The surface covered by this nanobody was a patch of strands and loops on a DUF1257 domain-containing protein from Planctomycetia, where aromatic side chains lay among acidic residues and lysines. Structures and changes in binding were all computational predictions, and none was checked by measurement.

Target sequence: MSHTTTVACEFNDEQAIVDACKRLGLPAPTKGVHKLFDENTATGLGVKLEGWVFPVVIDTAKGEAYYDNYGGSWGKPVHFDRFKQAYAVERAKRQARKQGLRVREKVQQDGSIQLICQ

Starting nanobody: QVQLQESGGGLVQAGGSLRLSCAASGQTDSIRFMGWFRQAPGKEREFVALIIMGSGSTYYADSVQGRFTISRDNAETTVYLQMNSLKPEDTAVYYCAAALKDSKKRGEDAFYWGQGTQVTVSS

Predicted starting complex, target first:
């Protein structure tokens, strides 16, 4: 029986995952075999989100995330959404820096984040 | 069809203990797991604990880990929540929930719910 949700969100950048956790004040991600709901397991980089009973487990080789918050019952989706935003920001910053650009952040009125690359 | 009846709520001083019960009736053989959620005034309902009826495996929210224990009776139709070392922030209406083995839905909309029992922890 599969209660695990797989999301292909291009989580291929391990350092961006680490930086996203730092940005959000979360524990550093851990590599290994992680327990999920109902004795299931997943192997990868475990991210402990605020209020989640089980981690989100990321396979950086496939760029996929596995998790089982049972439709939000023991892990509110908003905290994963915030992690995805933080990851996207950190990944974009890393890409810009590889191109030799200086990067500043500007928070927009709608809460989105604009990166100013110079 | 499953019905849930909670009992055991009440007023208790901080540091005290309380034991909640939830009796299931109806098609109880169809229950996959039972658990407890709670809702304080002005807050969203939050997960507390659950037990898988067959295996007996238990899971807890971080905020209650080590203080609360969920268990079940031998007939697997009643679950209990032993709440020790109670704090004022544990004050809430506690709801019993059950999920069926064959449910295609996930989330709180998929659960059968009791009517709730008030727990009040005074300082």
């Amino acid at each position: 029986m599969s209660h695990t949700t797989t999301v292909a969100c291009e989580f291929n950048d391990e350092q961006a995952i680490v930086d996203a956790c730092k940005r959000l004040g979360l524990p550093a991600p851990t590599k290994g075999v992680h327990k999920l709901f109902d004795e299931n397991t997943a192997t990868g980089l475990g991210v402990k989100l605020e209020g989640w009973v089980f981690p989100v487990v990321i396979d950086t080789a496939k760029g996929e995330a596995y998790y089982d918050n049972y439709g939000g019952s023991w892990g509110k989706p908003v905290h994963f959404d915030r992690f995805k935003q933080a990851y996207a920001v950190e990944r974009a910053k890393r890409q810009a820096r590889k191109q030799g650009l200086r990067v500043r952040e500007k928070v927009q009125q709608d809460g989105s984040i604009q990166l100013i690359c110079q | 069809q499953v019905q849930l009846q909670e009992s055991g709520g009440g007023l208790v001083q901080a540091g005290g203990s309380l034991r909640l019960s939830c009796a299931a009736s109806g098609q109880t053989d169809s229950i996959r797991f039972m658990g407890w959620f709670r809702q304080a005034p002005g807050k969203e309902r939050e997960f507390v604990a659950l037990i898988i009826m067959g295996s007996g495996s238990t899971y807890y929210a971080d905020s209650v880990q080590g203080r609360f224990t969920i268990s079940r009776d031998n007939a697997e139709t009643t679950v209990y929540l032993q709440m020790n070392s109670l704090k004022p922030e544990d004050t809430a209406v506690y709801y019993c929930a059950a999920a069926l083995k064959d449910s295609k839905k996930r989330g709180e909309d998929a659960f059968y719910w009791g009517q709730g029992t008030q727990v009040t922890v005074s300082s």

Residues were numbered sequentially along each chain, without an antibody numbering scheme. At the start, the nanobody's CDR1, CDR2 and framework residues surrounded target F37 and W74, while CDR3 lay against target Y70 and S73. Each round tested one nanobody mutation against the current lead, the best design up to that point.

Round 1 changed K to M at position 105 in CDR3, where the lysine only grazed target Y70. Predicted binding was essentially unchanged, and the mutation was not kept. Methionine brushed the same ring just as lightly, suggesting that the positive charge had contributed little.

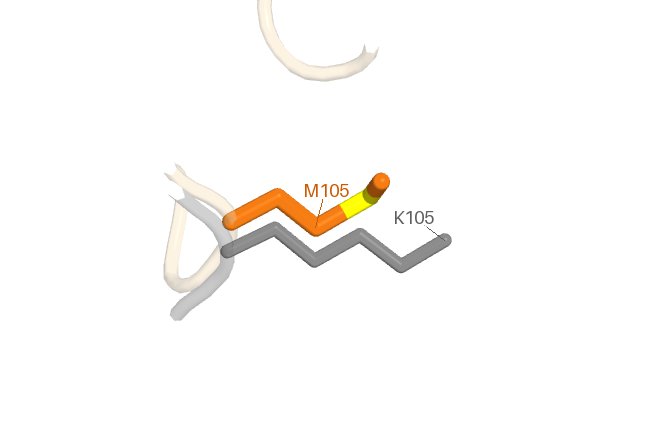
K to M at position 105, with the old side chain gray and the new one orange; target residues, blue in the close-ups, were too distant to be drawn here. Each close-up shows one of several predicted models, with close polar atoms joined by dashes; the text follows the consensus of the predictions, so the two can differ.

Round 2 replaced D with F at position 29, a CDR1 site with no persistent target contact. The variant ranked level with the starting design, which remained the current lead. Phenylalanine found no stable partner either, so its large hydrophobic ring probably had nothing to bury itself against.

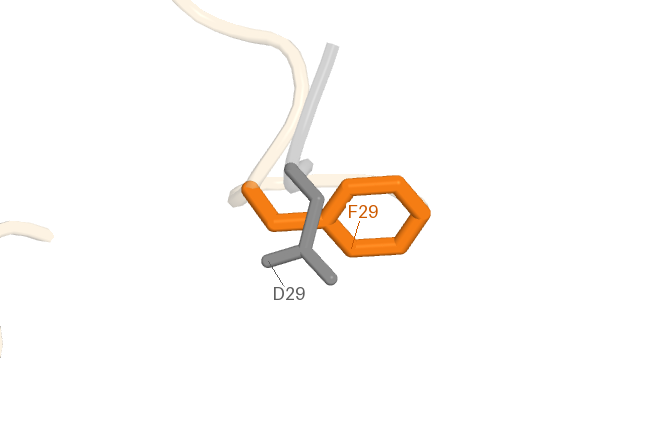
D to F at position 29, with no target residue near enough to be drawn.

In round 3, the mutation was G to S at position 107 in CDR3. The glycine had formed a backbone-to-backbone hydrogen bond with target Y70. The calculation favored serine, and this variant became the current lead. Serine lost that bond and only lightly touched target Y70, G71 and S73, but its neighbors gained contacts. Nanobody R106 paired its backbone with that of target G71, while nanobody E108 formed a backbone hydrogen bond to target S73 and a salt bridge with K76. Because serine permits fewer backbone conformations than glycine, it may have settled the loop into a better-fitting shape.

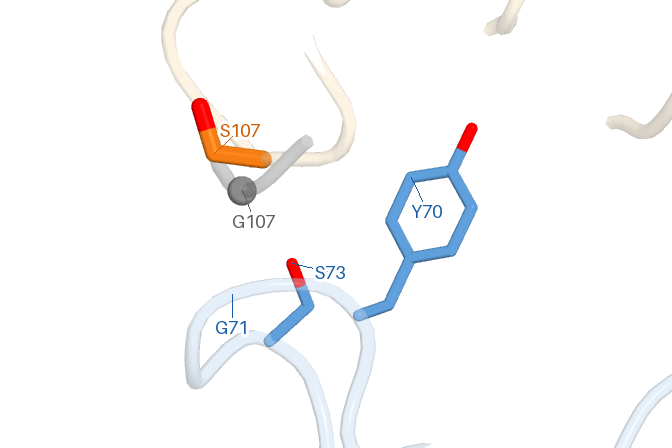
G to S at position 107, shown with target Y70, G71 and S73.

Round 4 tested F to N at position 33 in CDR1, where the phenylalanine packed against target F37, Y70 and W74. The variant ranked far lower and was discarded. No binding arrangement could be modelled with confidence. A small polar amide was presumably a poor substitute for a ring nestled among aromatic side chains.

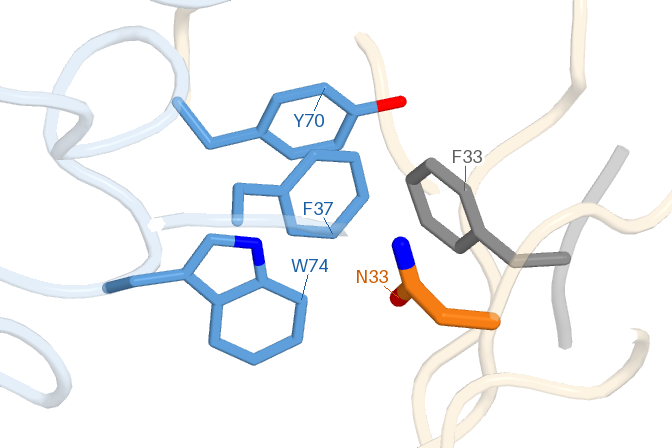
F to N at position 33, shown with target F37, Y70 and W74.

Round 5 introduced A to E at position 99 in CDR3, where alanine made only glancing contact with target Y70. Predicted affinity decreased, so alanine stayed. The glutamate both packed against Y70 and hydrogen-bonded to it, and the contacts alone therefore did not explain the result. One possibility was that stripping water from a carboxylate cost more than the new interactions returned.

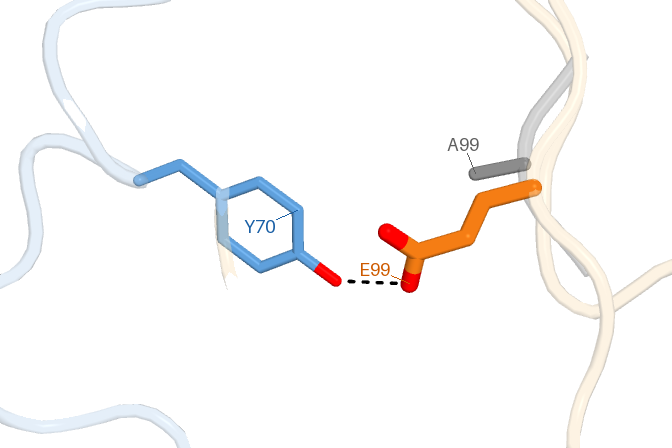
A to E at position 99, shown with target Y70.

Round 6 changed R to V at position 106 in CDR3. In the current lead, this arginine rested against target H3 and Y70, formed a salt bridge with D68 and shared a backbone hydrogen bond with G71. Valine was disfavored by the calculation and was not adopted. It preserved the packing on H3 and Y70 but lost the salt bridge and the backbone bond, suggesting that nonpolar contact supplied only part of what arginine offered.

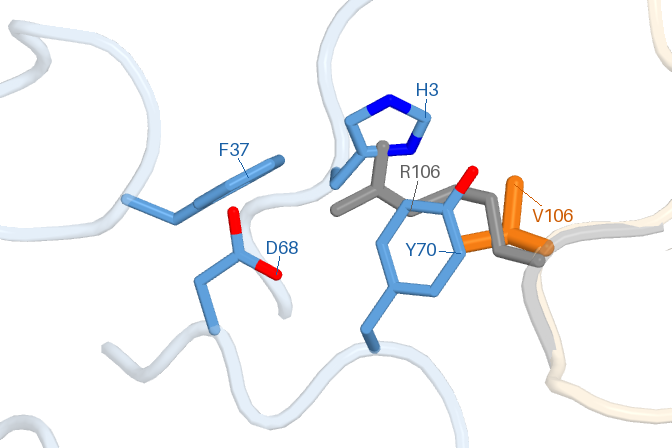
R to V at position 106, shown with target H3, F37, D68 and Y70.

Round 7 tried R to L at position 106, replacing the same arginine that contacted target H3, D68, Y70 and G71. Predicted binding was weaker, and arginine was retained. Leucine kept both the packing and the backbone bond to G71. The loss it shared with valine was the salt bridge to D68, which pointed to the charge pair as the likely reason arginine was preferred.

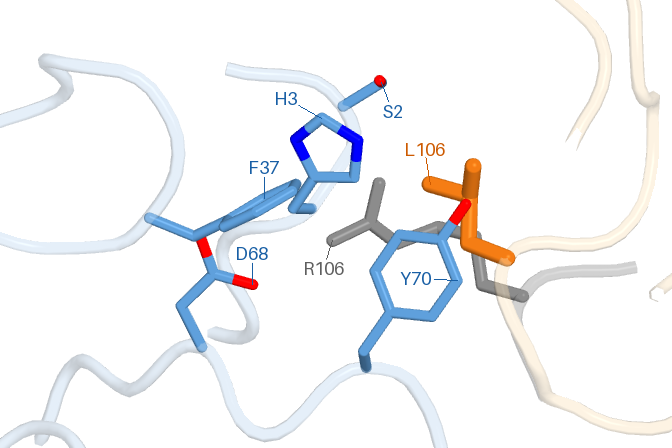
R to L at position 106, shown with target S2, H3, F37, D68 and Y70.

Round 8 substituted F with V at position 33, the CDR1 ring that lay against target F37, Y70 and W74. The mutation was predicted to diminish binding sharply and was dropped. As with asparagine, no reliable model of the complex emerged. Hydrophobic character alone thus seemed insufficient, and the site probably needed the reach and flat face of the ring.

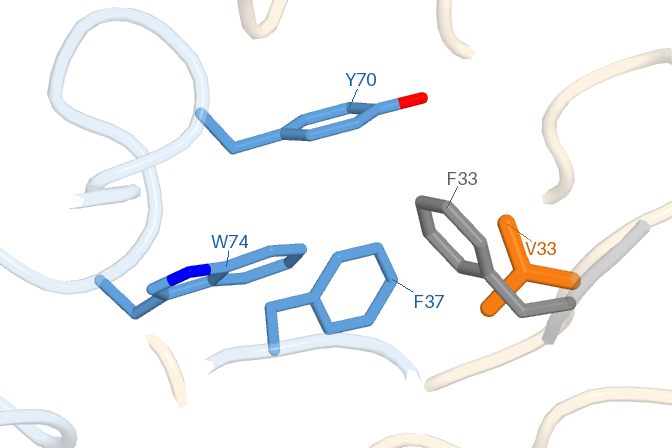
F to V at position 33, shown with target F37, Y70 and W74.

In round 9, the mutation was E to S at position 108 in CDR3. The glutamate packed on target S73, hydrogen-bonded to it through its own backbone and formed a salt bridge with K76. The ranking hardly moved, and the current lead stood. Serine retained only the backbone bond. The K76 salt bridge therefore appeared dispensable, perhaps because charges exposed to water gain little by pairing.

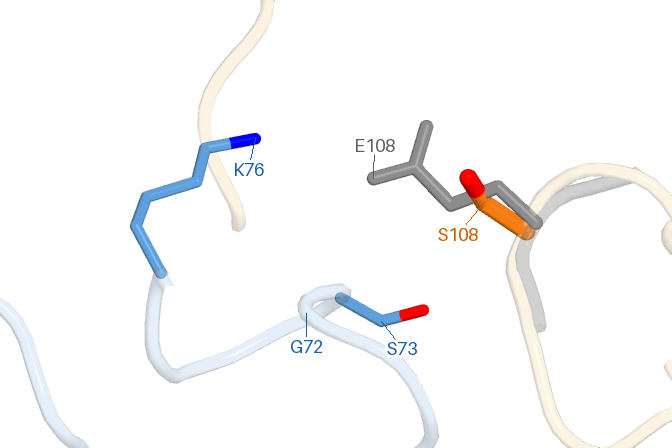
E to S at position 108, shown with target G72, S73 and K76.

Round 10 changed R to Y at position 32 in CDR1, where arginine formed a salt bridge with target D38. Predicted affinity increased, and the tyrosine joined S107 in the current lead. It packed against target F37 and D38 and hydrogen-bonded to D38 and the backbone of M1. Nanobody R106 also gained a hydrogen bond to the backbone of target H3. Tyrosine probably suited this boundary between aromatic and acidic surface because it added ring packing while still offering D38 a polar partner.

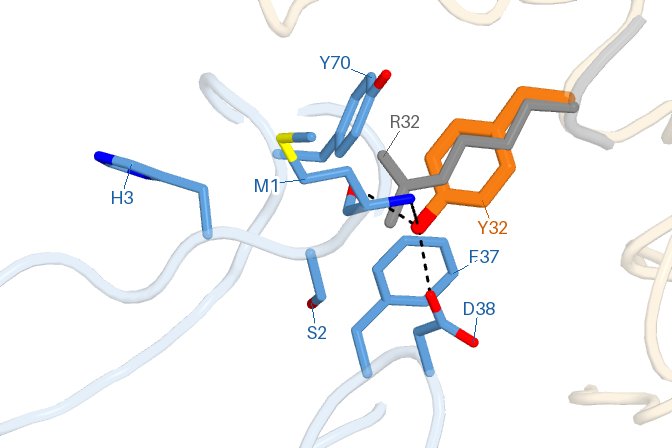
R to Y at position 32, shown with target M1, S2, H3, F37, D38 and Y70.

Round 11 examined S to I at position 57 in CDR2, where the serine hydrogen-bonded to target E39. This variant ranked higher and became the current lead. Isoleucine packed against E39 instead, and the backbone of nanobody R45, in the framework, gained a hydrogen bond to target K76. Covering the nonpolar stem of the glutamate may have been worth more than the original hydrogen bond, although a small shift of the whole nanobody could also have contributed.

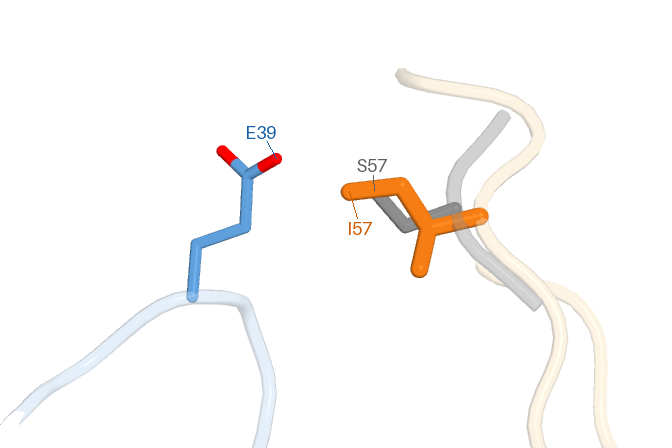
S to I at position 57, shown with target E39.

Round 12 returned to F to V at position 33, now alongside nanobody Y32 and I57, with the phenylalanine still packed on target F37, Y70 and W74. The calculation strongly disfavored the mutation, and it was set aside. Once more the complex could not be modelled confidently, suggesting that the neighboring tyrosine could not stand in for the missing ring.

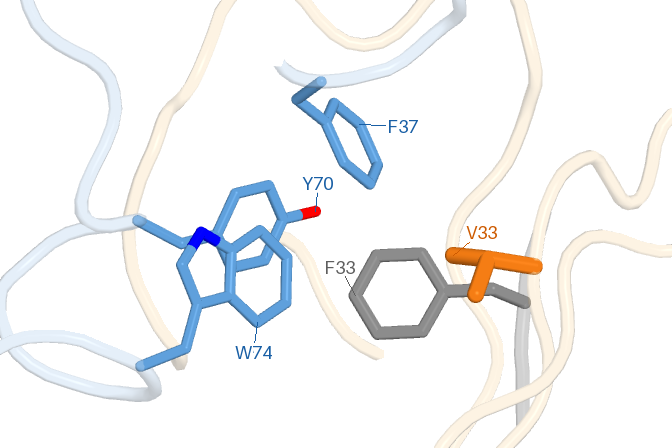
F to V at position 33 in the updated lead, shown with target F37, Y70 and W74.

Round 13 exchanged I for L at position 52 in CDR2, where isoleucine lay against target F37 and D38. Predicted affinity stayed about the same, and isoleucine was kept. Leucine covered the same residues, so the site apparently accepted either branching pattern in a hydrophobic side chain of this size.

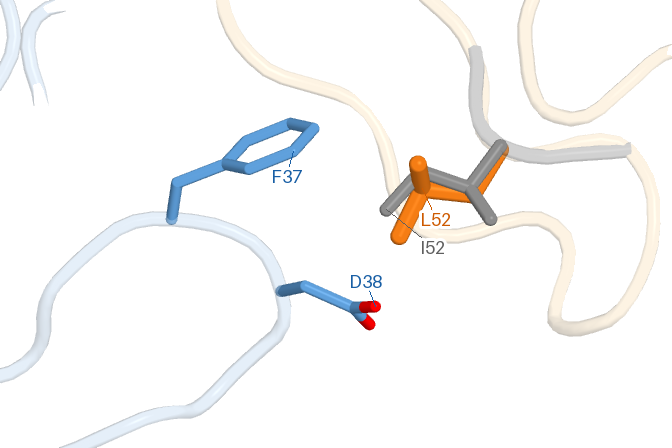
I to L at position 52, shown with target F37 and D38.

Round 14 changed Y to L at position 59 in CDR2. The tyrosine packed on target F37 and F54 and hydrogen-bonded to the backbone of D38 and E39. Predicted binding was much weaker, leaving the current lead in place. Leucine still touched F37 and F54 and added V53 and W74, but its side chain could form no hydrogen bonds. The extra nonpolar contact seemingly could not replace a ring whose hydroxyl was anchored to the target backbone.

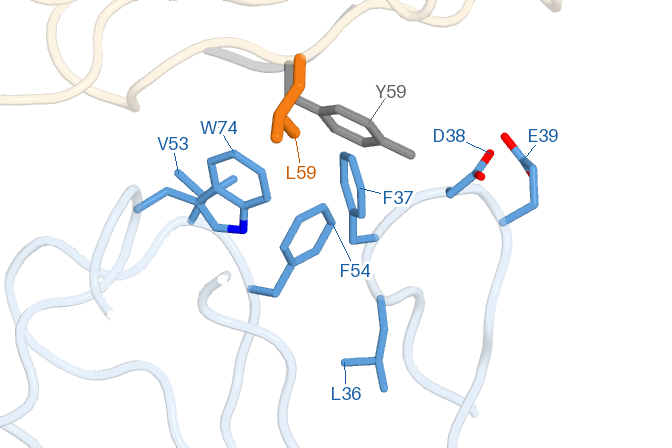
Y to L at position 59, shown with target L36, F37, D38, E39, V53, F54 and W74.

Round 15 tested L to Y at position 50 in CDR2, where leucine packed against target F37 and W74. The variant ranked much lower and was not carried forward. Tyrosine kept those contacts, reached target F54 and hydrogen-bonded to the D38 backbone, while nanobody Y59 and A99 gained packing on target V53 and Y70, respectively. However, nanobody Y32 lost its packing on target D38, the nanobody's own F37 came away from target S73, and nanobody R45 lost its bond to target K76. The larger ring probably crowded the center of the interface and displaced contacts around it.

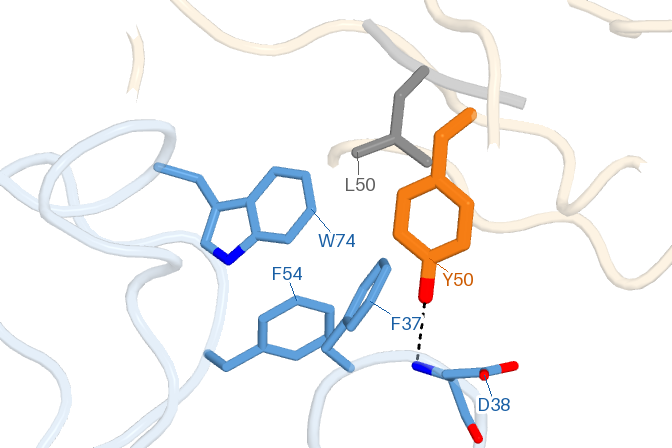
L to Y at position 50, shown with target F37, D38, F54 and W74.

The best design overall came from round 11 and combined G to S at position 107, R to Y at position 32 and S to I at position 57. It ranked far higher than the starting nanobody, and its interface was predicted with confidence.

Final nanobody: QVQLQESGGGLVQAGGSLRLSCAASGQTDSIYFMGWFRQAPGKEREFVALIIMGSGITYYADSVQGRFTISRDNAETTVYLQMNSLKPEDTAVYYCAAALKDSKKRSEDAFYWGQGTQVTVSS

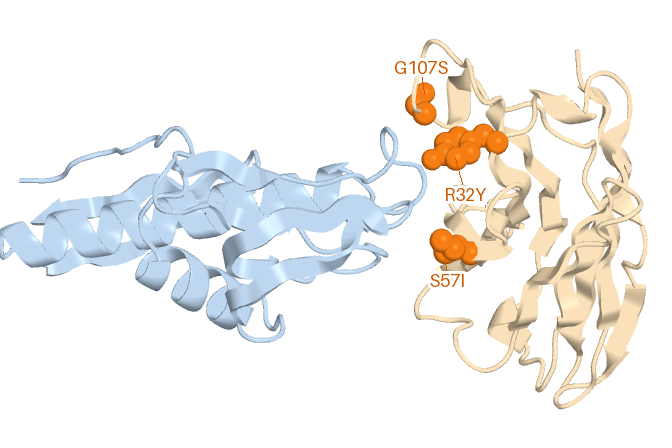
The whole final complex, with the target pale blue, the nanobody pale orange and side chains that differ from the start as orange spheres.

Overall, the predictions favored a closely fitted hydrophobic core against target F37, Y70 and W74. On the nanobody, this meant phenylalanine at position 33, leucine at 50 and tyrosine at 59, whose hydroxyl reached the target backbone. Isoleucine and leucine served equally at 52. Around that core, the calculations preferred tyrosine at 32 beside target F37 and D38, isoleucine at 57 against target E39, arginine at 106 opposite target D68, and serine over glycine at 107. They were indifferent to the substitutions tried at 29, 105 and 108. The changes they disfavored were shrinking the ring at 33, replacing tyrosine with leucine at 59, enlarging 50 to tyrosine, placing glutamate at 99 and trading the charge at 106 for an aliphatic side chain.